A proline in a surface loop of the target, an SseB protein C-terminal domain-containing protein from Pseudomonadaceae, sits beside a patch of alanines and leucines bordered by charged residues. An 83-residue minibinder covers this site with its third and fourth helices. All complexes described here are computed models, and the binding outcomes are predicted from them rather than measured.

Target sequence: MSSTIHSTHYADSPDLALAALRHPTLEQALSSACAQLAVREAYLAALRDPAIGPQPRLLLAISGADVRGQRRLAALVAELLPDEVELDLIELADDNLSRAVRERCQAFYCA

Starting binder: MRYEEVREEAERLLELARERGNERYAAAMERFLEAFEAAEGKGKRALSRVAFLLFRLVYKFAGTPEGDELWELFEDFSDELQQ

Predicted complex (target, then binder):
């Protein structure tokens, strides 16, 4: 499983496409872990960025967790999804991708 | 009416796949439509699982025109699910 923690690619990608994505079973498992890890908010989305490749990627966007917590959440996703599904994990910040996530998606977890 | 446009577009893509002779794409659209019809009327939880199936189909066809068509369907379906 590959994951991306920091993403300056997204800041400069005007052709970026983002769609909300819901996965109730995964969201329930992640929500339990988020509560243990002091996560404040968490979102799932699907992301396509022609600049990095043709494949859509699953995006987990969170705030509040440190790097260790982020790794634990990524490991949980890897346990629950098929190996072929690629995950990007980001920390929500004051950038274009984070704003798009908050505008287009509903949080599956809020503290 | 809410999901009717999604169903109509999926049926159009199935017909298009058959016209192209693309058996793999036609099978994918048949699988999607079967899952979609089984989930209709069973709530957003059931429909969310079908949308994730569609996400996986986008992945399988990535880098082809079919993948782009599936992504557009996925975006429309996701927008309806958020309503």
């Amino acid at each position: 499983m590959s994951s991306t923690i920091h993403s300056t690619h997204y800041a400069d990608s005007p052709d970026l496409a983002l769609a909300a994505l819901r996965h109730p079973t995964l969201e329930q498992a992640l929500s339990s872990a988020c509560a243990q890890l002091a996560v404040r908010e968490a979102y799932l989305a699907a992301l396509r960025d022609p600049a990095i490749g043709p494949q859509p990627r699953l995006l987990l966007a969170i705030s509040g967790a440190d790097v260790r917590g982020q790794r634990r959440l990524a490991a949980l996703v890897a346990e629950l999804l098929p190996d072929e599904v690629e995950l990007d994990l980001i920390e929500l910040a004051d950038d274009n991708l984070s704003r798009a996530v908050r505008e287009r998606c509903q949080a599956f977890y809020c503290a | 009416m809410r999901y009717e446009e999604v169903r109509e577009e999926a049926e159009r893509l199935l017909e298009l796949a058959r016209e192209r002779g693309n058996e793999r794409y036609a099978a994918a659209m048949e699988r999607f439509l079967e899952a979609f019809e089984a989930a209709e009327g069973k709530g957003k939880r059931a429909l969310s699982r079908v949308a994730f199936l569609l996400f996986r189909l986008v992945y399988k066809f990535a880098g082809t025109p079919e993948g782009d068509e599936l992504w557009e369907l996925f975006e429309d379906f996701s927008d309806e699910l958020q309503q």

Each mutant is made from the baseline, the best design so far, and compared with it. Mutations are always in the binder.

F55H changes a helix 3 phenylalanine that rests against target L21, A46, P56 and R57. The mutant comes out far behind in the prediction. It cannot be placed reliably on the target, perhaps because the smaller, more polar histidine suits this largely nonpolar patch poorly.

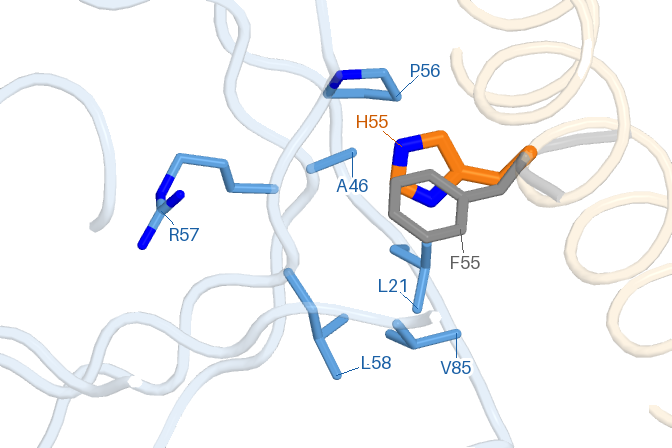
F55H overlaid on the baseline pose near target L21, A46, P56 and R57, with the old side chain gray, the new one orange and target residues blue. Only one of the repeated predictions is pictured each time, with dashes for its possible hydrogen bonds; a bond that most other predictions lack is treated as absent in the text.

F55W puts a larger aromatic group in place of the same phenylalanine. In the prediction, it falls behind. Tryptophan keeps target P56 and R57 and reaches L58 and V85 but leaves L21 and A46, suggesting that the double ring cannot settle where the single ring does.

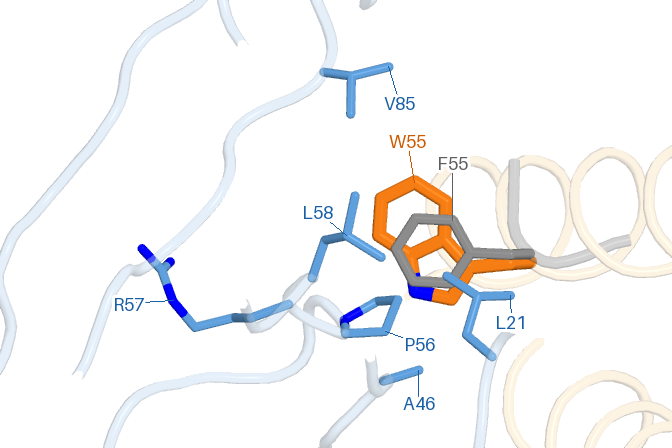
F55W among target L21, A46, P56, R57, L58 and V85.

One turn earlier, F52I replaces a ring that contacts target L21, H23 and L81. This mutant comes out behind. Isoleucine retains only H23, so a short, branched side chain probably cannot span the leucines. New contacts on helix 4, including a salt bridge from binder E75 to target R104, do not compensate.

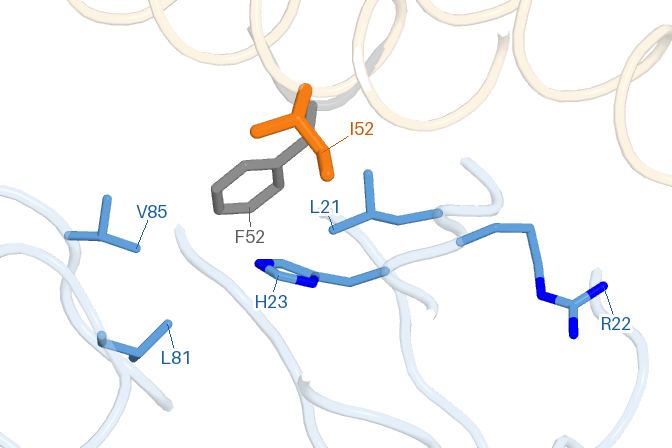
F52I beside target L21, H23 and L81.

E75H alters a helix 4 glutamate that only grazes target A17, L18 and A19. The prediction puts it about level with the baseline, and it is not kept. Histidine lies against target A19 and R104 and hydrogen-bonds to R104 and the L18 backbone, yet these added contacts bring no evident advantage.

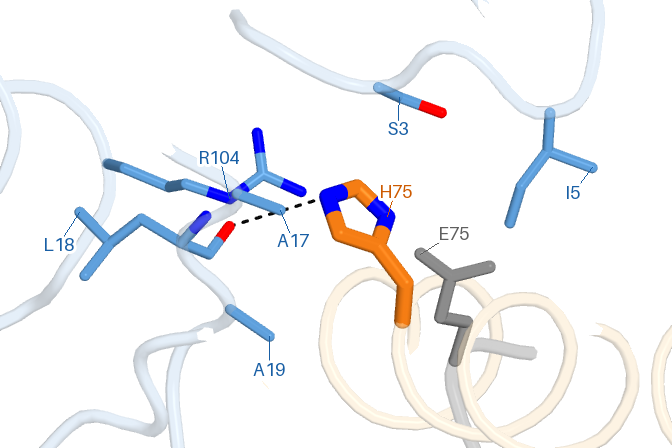
E75H near target A17, L18, A19 and R104.

F74E introduces a carboxylate where a helix 4 phenylalanine covers target A19, L21 and A46. It lands far behind in the prediction. The binder adopts a different pose, with E74 forming a salt bridge to target R71, probably because burying a charge on the original nonpolar patch is costly.

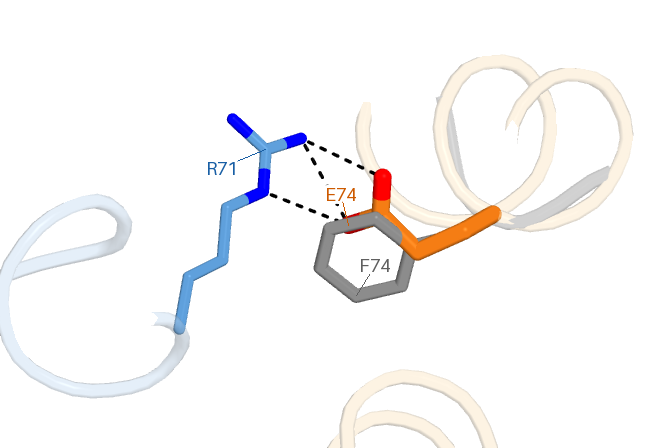
F74E with target R71, the baseline binder overlaid on the mutant's pose.

V58F enlarges a helix 3 valine that touches target P56. The prediction leaves this mutant far behind. Phenylalanine still meets the proline, but binder W71 no longer does, so the added bulk may crowd the tryptophan away.

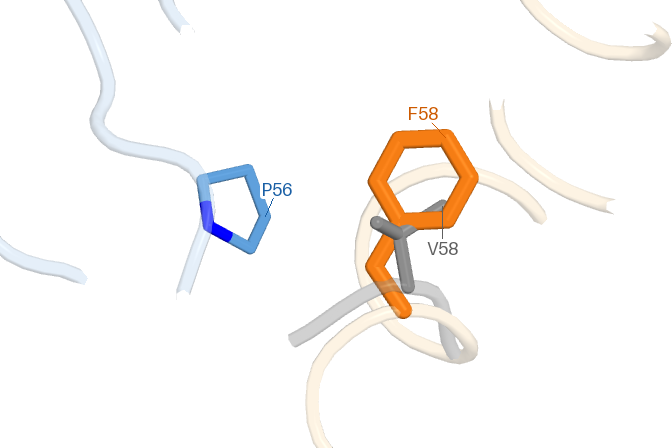
V58F beside target P56.

Y59N and S78F are made together. Binder Y59, on helix 3, contacts target Q55, P56 and E84 and hydrogen-bonds to the E84 backbone, while S78, on helix 4, hydrogen-bonds to the backbone of target A20. The pair comes out far behind. No dependable pose emerges. Phenylalanine lacks serine's hydroxyl, but this mutant alone cannot show which mutation is responsible.

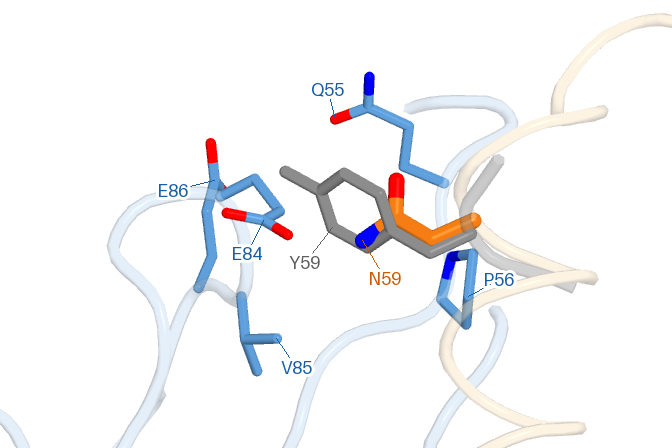
Y59N, from the Y59N/S78F mutant, near target Q55, P56 and E84.

F74R substitutes a positive side chain for the ring over target A19, L21 and A46. It too falls far behind in the prediction. The binder's placement is uncertain, and together with F74E this suggests that the patch needs a hydrophobic partner and tolerates neither charge.

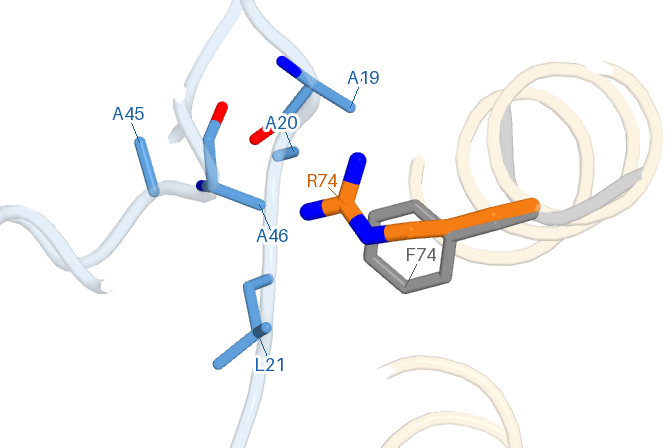
F74R overlaid on the baseline pose near target A19, L21 and A46.

F55Y adds a hydroxyl to the ring that meets target L21, A46, P56 and R57. Mutant and baseline come out roughly even, so F55 stays. Tyrosine trades target L21 for L58 and hydrogen-bonds to the P56 and L58 backbones. Elsewhere, binder R56 reaches target V85 and binder Q82 bonds to the backbone of target Q106. Given the histidine and tryptophan results, a six-membered aromatic ring appears to fit best.

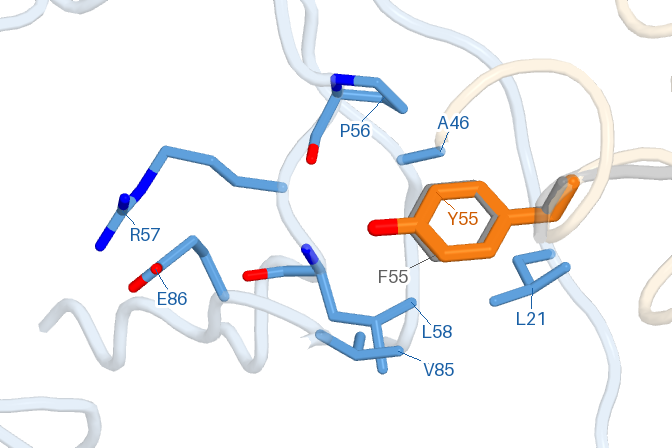
F55Y among target L21, A46, P56, R57 and L58.

A62M lengthens a binder loop alanine that sits against target P54 and Q55. The mutant ends up far behind in the prediction. Methionine touches the same residues and binder Q82 gains the bond to target Q106, so the contacts do not explain the result.

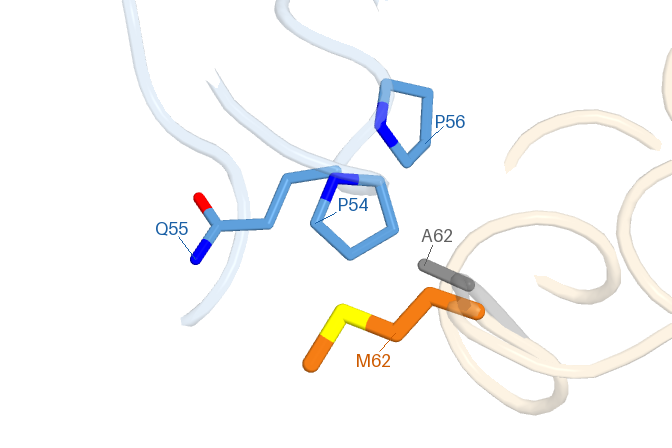
A62M beside target P54, Q55 and P56.

R56H and D79Q replace a helix 3 arginine that forms a salt bridge with target E84 and a helix 4 aspartate that brushes target R104. Together they come out behind. Histidine touches E84 without the salt bridge, and glutamine has no lasting target contact. The lost charge pair is a plausible cause, although neither mutation is tested alone.

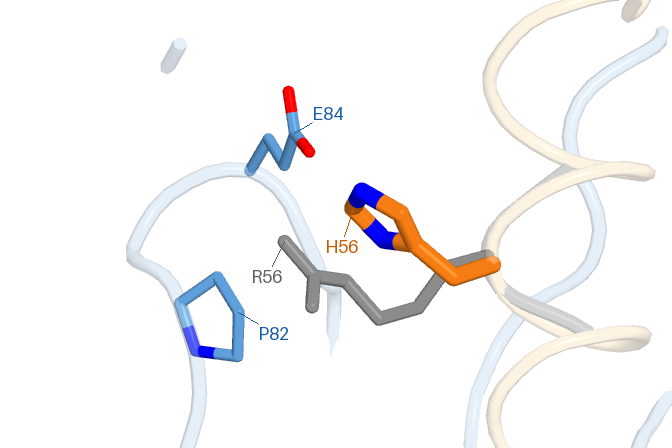
R56H near target P82 and E84.

W71F shrinks the helix 4 tryptophan that spans target A17, A19, A46, R48 and P56. In the prediction it drops far behind. Phenylalanine keeps only A17 and R48, and binder Y59 loses its hydrogen bond to target E84. The smaller ring seems unable to bridge the target's strands and proline loop.

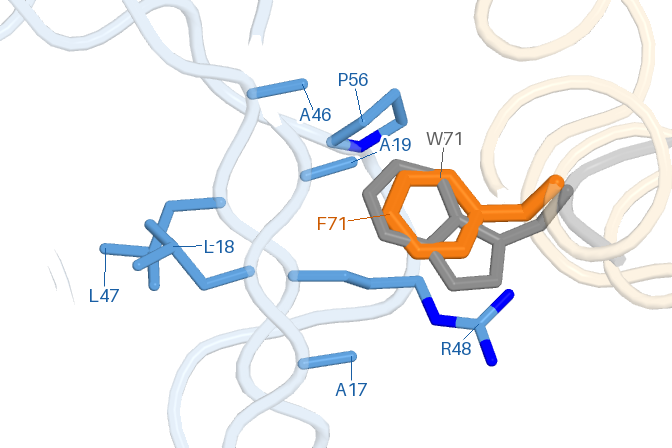
W71F among target A17, A19, A46, R48 and P56.

R45E and S48E place glutamates on helix 3, where R45 touches target P24 and S48 touches target R22 and P24. This mutant comes out ahead in the prediction and becomes the baseline. Both positions keep their partners, while binder Y59 loses its hydrogen bond to target E84. Negative charge near target R22 may help, but no salt bridge appears, and neither mutation can be credited separately.

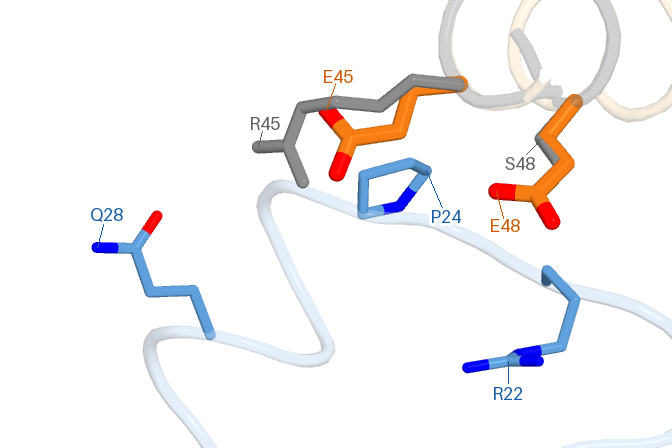
R45E and S48E near target R22, P24 and Q28.

Y59N is now made alone on this baseline, where the tyrosine lies against target Q55, P56 and E84. The prediction places it ahead, and it is carried forward. Asparagine keeps P56 and restores the hydrogen bond to the E84 backbone, which a short amide may reach more easily here. This casts suspicion on S78F in the earlier pair, although that mutant also lacks the new glutamates.

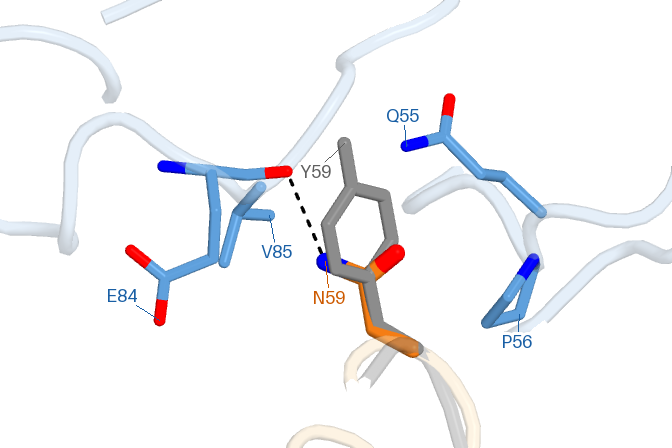
Y59N beside target Q55, P56, E84 and V85.

W71A removes the ring system that covers target A17, A19, A46, R48 and P56. The mutant comes out far behind. Alanine makes no persistent target contact and the binder shifts: its E45 leaves target P24 for a salt bridge with R22, and its N59 loses target P56 and E84. The tryptophan probably helps hold the whole pose in register.

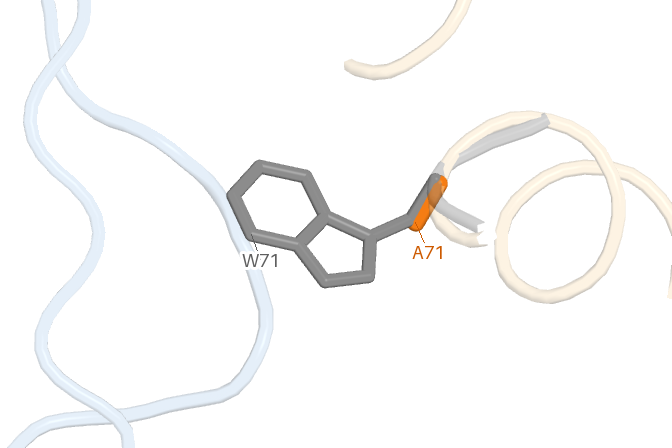
W71A, with the baseline binder overlaid on the mutant's pose.

W71Q exchanges the same tryptophan for a flexible, polar side chain. Again the prediction puts the mutant far behind. Glutamine touches only target R48, and binder N59 loses its bond to target E84. Like phenylalanine and alanine, it apparently offers too little nonpolar surface.

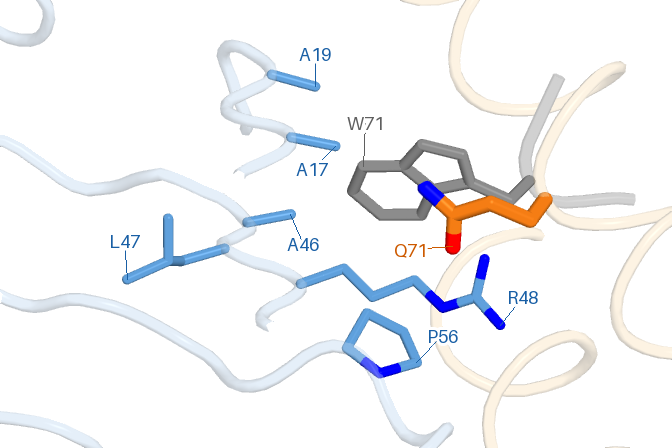
W71Q among target A17, A19, A46, R48 and P56.

The best design carries R45E, S48E and Y59N. It comes out far ahead of the starting binder in the prediction, and its interface is modeled with confidence.

Final binder: MRYEEVREEAERLLELARERGNERYAAAMERFLEAFEAAEGKGKEALERVAFLLFRLVNKFAGTPEGDELWELFEDFSDELQQ

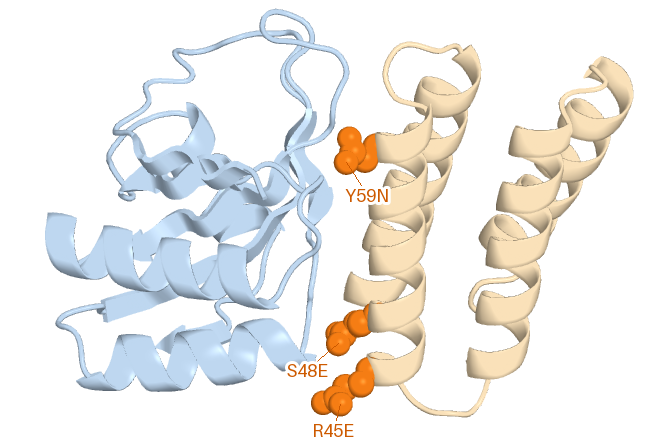
The final complex, with the target pale blue, the binder pale orange and the side chains from R45E, S48E and Y59N as orange spheres.

Against this target, the predictions favor an aromatic core on the binder: tryptophan at 71 reaching from the target's strand alanines to P56, phenylalanines at 52 and 74 around target L21, and phenylalanine or tyrosine at 55. Beside the target's proline loop they favor small side chains, valine at binder position 58 and alanine at 62.

At the rim, the preferred binder has glutamates at 45 and 48, tested only as a pair, near target R22 and P24, and asparagine at 59 bonding to the target E84 backbone. It retains salt bridges from binder R56 to target E84 and from binder D68 to target R48, and hydrogen bonds from binder S78 and Q82 to the target A20 and R104 backbones, though none of these is tested in isolation. The predictions disfavor charge at 74, smaller residues at 71, isoleucine at 52, histidine or tryptophan at 55, and added bulk at 58 or 62.